Biochemist: The target is an HTH araC/xylS-type domain-containing protein from Pseudomonadota: MSRREFQRVRDYCYAHLGQPLSLQTLATLCGLSRFQFLRRFQQHTGMTPHAWLKRLRLEQACRLLSRPEYSVAQVAAEVGFYDQSHFSRAFRQAFAVAPSAW

The starting nanobody, numbered sequentially along its chain, is: QVQLVESGGGLVQPGGSLRLSCAASGFTLSSLLTYWVRQAPGKGPEWLSHMWPDGSNIKYTDSVKGRFTISRDNAKNTLYLQMNSLKPDDTAVYYCVAIDFGGPRLGYWGQGTQVTVSS

Structural biologist: Every structure and every effect on binding here is computed, not measured.

Biochemist: The first candidate is K59→F + G103→V + L106→F. In CDR2, K59 grazes target W102. In CDR3, G103 makes a backbone hydrogen bond to target W52, and L106 rests on target M47. Does predicted affinity rise or fall?

Structural biologist: It falls sharply, and the starting design remains the lead. No reliable pose emerges, so no single mutation can be blamed.

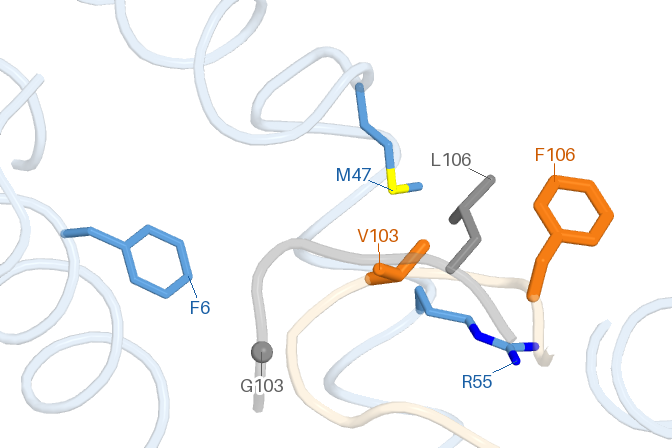
L106→F and G103→V laid onto the earlier pose near target F6, M47 and R55, with old side chains gray, new ones orange and target residues blue. Each close-up shows one of several predicted models, with close polar atoms joined by dashes; the text goes by what most predictions agree on, which may be fewer bonds.

Biochemist: Take G55→D + D100→N + L106→F. G55 in CDR2 has no stable contact, D100 in CDR3 brushes target E59, and L106 lies against target M47. Is modelled binding tighter or looser?

Structural biologist: Tighter, making this the current lead. The pose shifts, and F106 meets target R55, A94 and F95. D55 makes no lasting contact, and N100 only skims target R55. Binder Y35 gains a hydrogen bond to the backbone of target F95, while G103 switches its backbone bond from target W52 to R55. An aromatic ring plausibly suits its new, largely nonpolar surroundings, but the mutations share the credit.

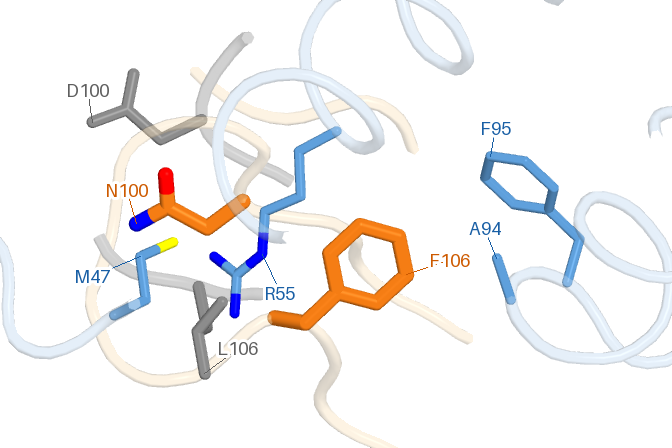
L106→F and D100→N with target M47, R55, A94 and F95.

Biochemist: In that pose, G102 of CDR3 has no steady partner. What does G102→L do to predicted affinity?

Structural biologist: It raises it, so the leucine joins the lead. It packs against target W52 and L56, and binder F101 gains a backbone hydrogen bond to target R55. Leucine probably covers hydrophobic surface that glycine leaves bare.

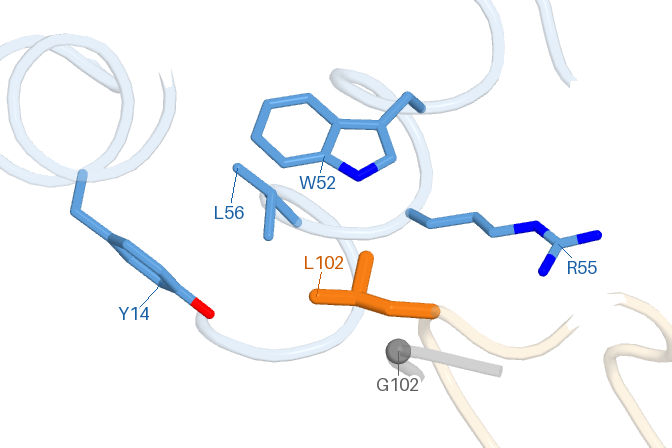
G102→L with target Y14, W52, R55 and L56.

Biochemist: Consider Y35→W + W52→D + F101→Y. Y35 in CDR1 bonds to the target's F95 backbone and touches its F95 and W102. Binder W52 in CDR2 covers target C62 and R63. F101 has its backbone bond and sits among target L58, E59, C62 and F95. Keep or toss?

Structural biologist: Toss; predicted binding is far worse, with no dependable pose. Aspartate removes a broad packing surface, while the other mutations add bulk at occupied sites. Any could be responsible.

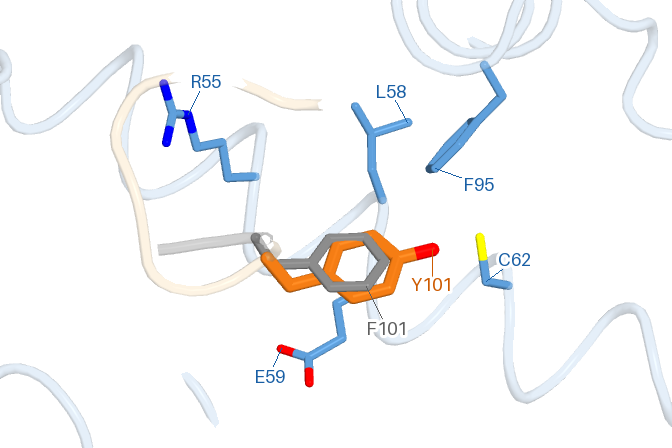
F101→Y laid onto the earlier pose with target R55, L58, E59, C62 and F95.

Biochemist: F101→M + L102→P + F106→Y changes the CDR3 residues lying on target L58 and C62, W52 and L56, and A94 and F95, respectively. Is affinity expected to gain or lose?

Structural biologist: It loses heavily, and the model cannot place the nanobody with confidence. Proline may distort the loop, but both phenylalanines change too, leaving the cause open.

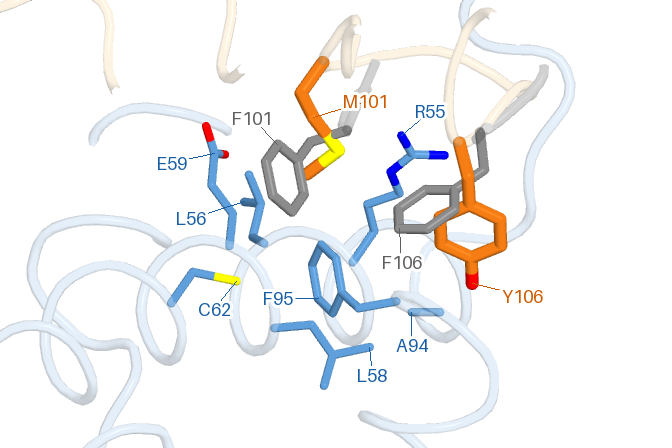
F101→M and F106→Y with target R55, L56, L58, E59, C62, A94 and F95.

Biochemist: P104 in CDR3 hardly reaches target R55. Is P104→S a tighter or looser binder in the prediction?

Structural biologist: Neither; it roughly matches the current lead, which stays. Serine makes the same marginal contact, suggesting that this pose depends little on the proline ring.

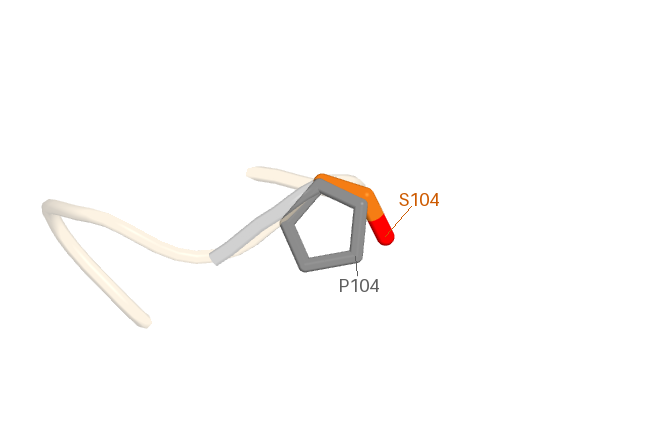
P104→S, with no target residue close enough to be drawn.

Biochemist: What about I99→Y + F101→L + G103→R? I99 in CDR3 touches target F95, F101 fills the site by target L58 and C62, and G103 bonds through its backbone to target R55. What happens to computed affinity?

Structural biologist: It drops steeply, without a credible pose, so the lead stands. Leucine may underfill the phenylalanine's site, tyrosine may crowd its neighbours, or arginine may repel target R55.

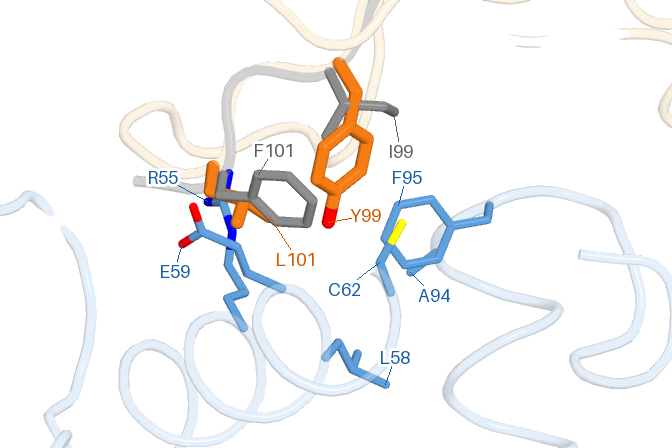
F101→L and I99→Y with target R55, L58, E59, C62, A94 and F95.

Biochemist: H50 in CDR2 leans on target W102. H50→W: keep or toss?

Structural biologist: Toss; modelled binding worsens. The tryptophan retains target W102 and reaches S66, but binder W109 loses target A96. The larger ring perhaps nudges the rest of the interface out of place.

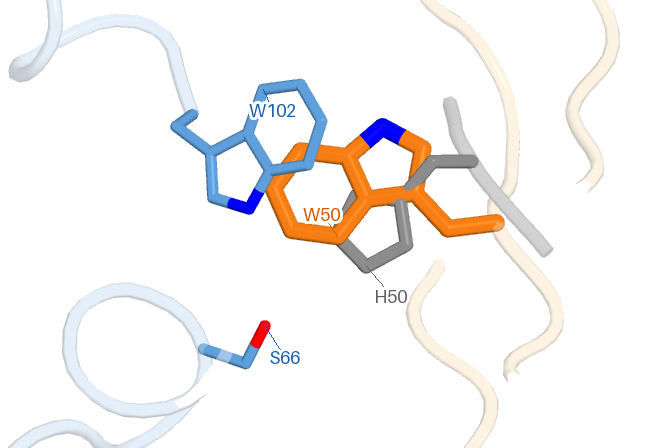
H50→W with target S66 and W102.

Biochemist: In I99→V + L102→Y + P104→Q, the old residues touch target F95, target W52 and L56, and, faintly, target R55. Does this gain or lose predicted affinity?

Structural biologist: Neither, and the lead is unchanged. V99 still meets target F95, and Q104 remains peripheral. Y102 keeps leucine's partners, adds target R55 and E59, and hydrogen-bonds to that glutamate. Position 102 seems to accept an aromatic ring, although the added contacts bring no net benefit in this combination.

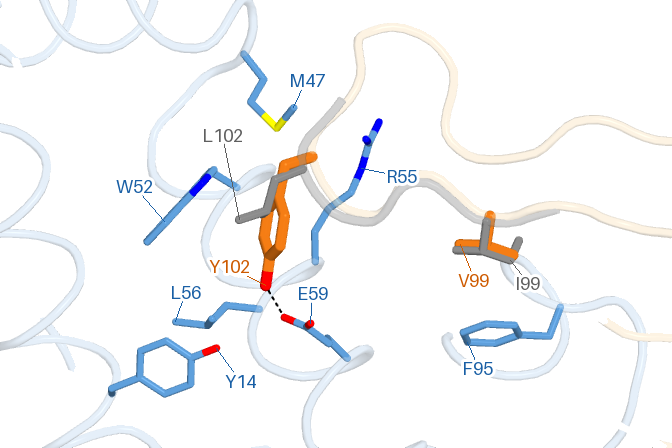
L102→Y and I99→V with target Y14, M47, W52, R55, L56, E59 and F95.

Biochemist: F106 nestles against target R55, A94 and F95. With F106→Y alone, is binding predicted to be tighter or looser?

Structural biologist: Much looser, so phenylalanine stays. Tyrosine holds on to target R55 and A94 but loses F95. Its hydroxyl probably fits poorly in this nonpolar site and displaces the ring. That could also account for the earlier loss involving F106→Y.

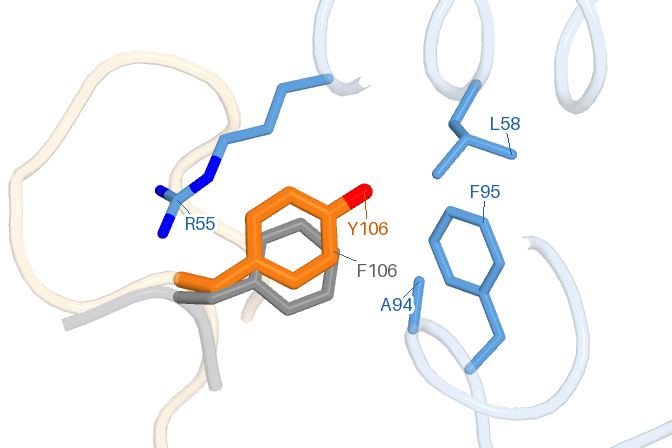
F106→Y with target R55, L58, A94 and F95.

Biochemist: Binder W52 lies over target C62 and R63, I99 meets target F95, and N100 skims target R55. What does W52→F + I99→V + N100→D do to expected affinity?

Structural biologist: It reduces it, and the lead holds. Each position keeps its partners, binder L33 gains target C62, and binder D54 forms a salt bridge with target R63. These contacts don't explain the decline.

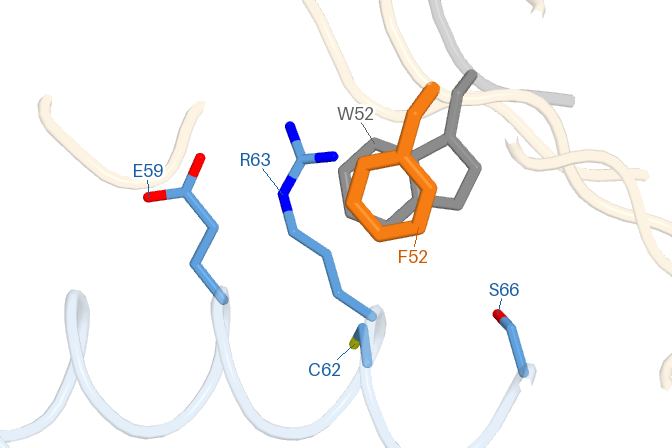
W52→F with target E59, C62, R63 and S66.

Biochemist: Now Y35→V + K59→F + G103→V. Y35 bonds to the target's F95 backbone and packs against its F95 and W102. K59 grazes target S66, and G103 has its backbone bond to target R55. Keep or toss?

Structural biologist: Keep; predicted binding improves, and this becomes the current lead. F59 packs against target S66 and W102, and V103 preserves the backbone bond. V35 has no steady contact, but framework W47 now touches target F95 and bonds to its backbone, perhaps using room the tyrosine vacates. Binder L102 gains target R55, while I99 and W109 lose target F95 and A96, respectively.

No mutation is isolated. Still, K59→F and G103→V also appear in the first candidate, so their effect apparently depends on the surrounding sequence.

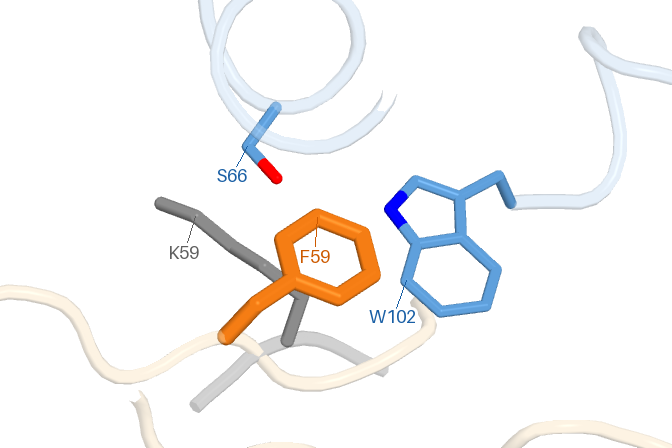
K59→F with target S66 and W102.

Biochemist: Take L32→F + V35→Y + L102→S. Neither CDR1 residue has a stable contact, while L102 covers target W52, R55 and L56. Does modelled affinity rise or fall?

Structural biologist: It falls a long way, with no trustworthy pose, so the lead remains. Serine gives up hydrophobic bulk, consistent with leucine's advantage over glycine, though the larger CDR1 residues may contribute.

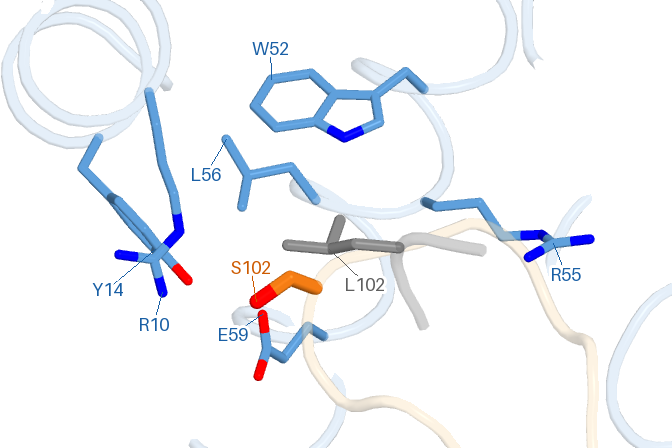
L102→S laid onto the earlier pose with target R10, Y14, W52, R55, L56 and E59.

Biochemist: F101 and F106 both pack against target R55 and F95. P104 now touches target G46 and M47 and makes a backbone bond to R55. Is F101→N + P104→S + F106→V predicted to bind tighter or looser?

Structural biologist: Far looser, and it is dropped. No convincing pose appears. Losing both aromatic rings is the likeliest cause, although serine's earlier neutrality may not hold now that P104 is more engaged.

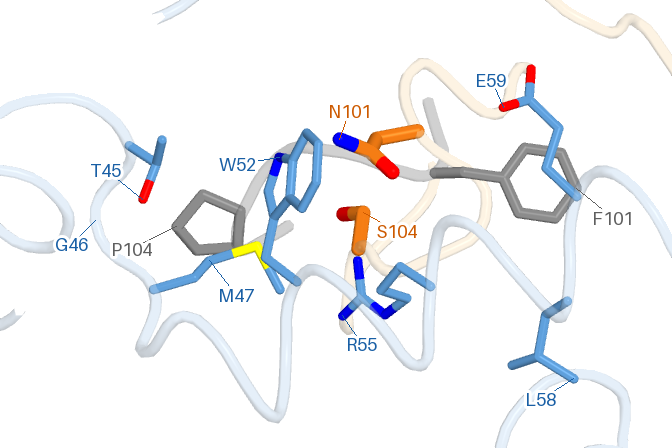
F101→N and P104→S laid onto the earlier pose with target T45, G46, M47, W52, R55, L58 and E59.

Biochemist: L33 in CDR1 touches target W102, F59 touches target S66 and W102, and P104 sits by target G46 and M47. What does L33→G + F59→L + P104→A do to computed affinity?

Structural biologist: It cuts it severely and leaves the pose uncertain, so the lead is retained. Every side chain shrinks, and thinner packing around target W102 is one possible explanation.

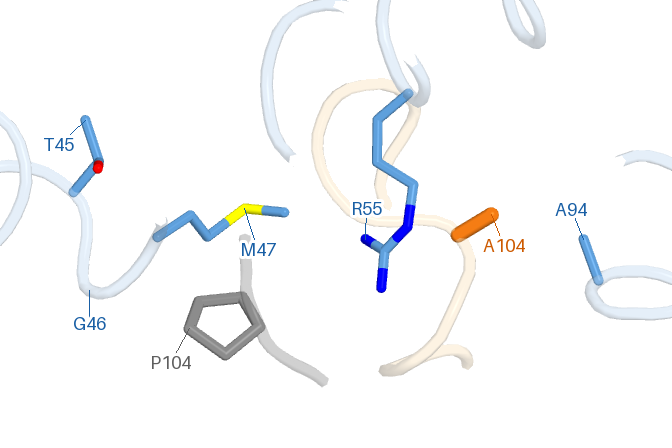
P104→A laid onto the earlier pose with target T45, G46, M47, R55 and A94.

Biochemist: L33 and H50 both contact target W102, and D54 in CDR2 has a salt bridge to target R63. L33→Y + H50→Y + D54→N: keep or toss?

Structural biologist: Toss; expected binding is much worse, with no reliable placement. The tyrosines may crowd target W102, and asparagine lacks the charge for the salt bridge. Their effects can't be separated.

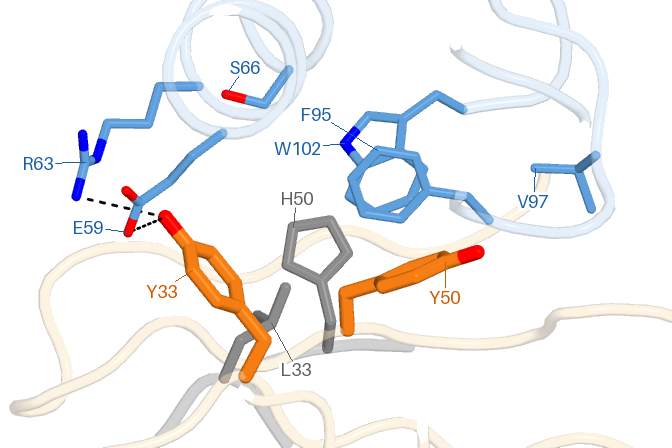
H50→Y and L33→Y with target E59, R63, S66, F95, V97 and W102.

Biochemist: With H50→V + F59→K + P104→Q, two rings touching target W102 change, as does the proline beside target G46 and M47. Is affinity predicted to gain or lose?

Structural biologist: It loses greatly, without a well-defined pose, and the lead stays. Weaker packing around target W102 may be responsible, though glutamine could also disturb CDR3.

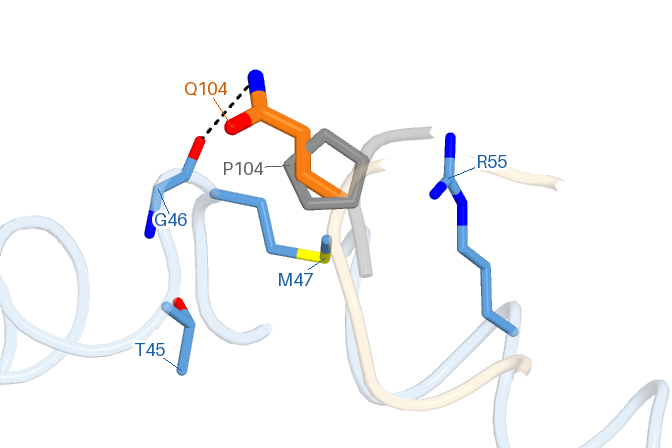
P104→Q with target T45, G46, M47 and R55.

Biochemist: Which design is best overall?

Structural biologist: The one carrying Y35→V + G55→D + K59→F + D100→N + G102→L + G103→V + L106→F. It has a confident modelled interface and is predicted to bind far better than the start. Its sequence is: QVQLVESGGGLVQPGGSLRLSCAASGFTLSSLLTVWVRQAPGKGPEWLSHMWPDDSNIFYTDSVKGRFTISRDNAKNTLYLQMNSLKPDDTAVYYCVAINFLVPRFGYWGQGTQVTVSS

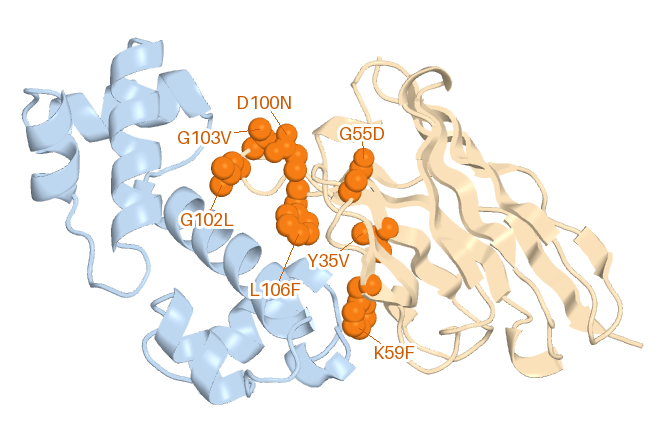
The whole final complex, with the target pale blue, the binder pale orange and side chains that differ from the start as orange spheres.

Biochemist: What does this target want from a binder?

Structural biologist: The predictions favor a hydrophobic CDR3 whose backbone hydrogen-bonds to target R55 through binder positions 101, 103 and 104. The clearest side-chain preferences are a sizeable residue such as leucine at 102, against target W52 and L56, and phenylalanine at 106, against target A94 and F95. Binder F101 sits by target L58, C62 and F95, and every candidate replacing it fares far worse, though always with other mutations present.

Beyond CDR3, the favored design surrounds target W102 with binder L33, W47, H50 and F59. Binder W52 covers target C62 and R63, and binder D54 pairs with that arginine's charge.

The predictions argue against tyrosine at binder position 106 and tryptophan at 50, and, less directly, against shrinking several packing residues together. Extra contacts alone do not guarantee better predicted binding.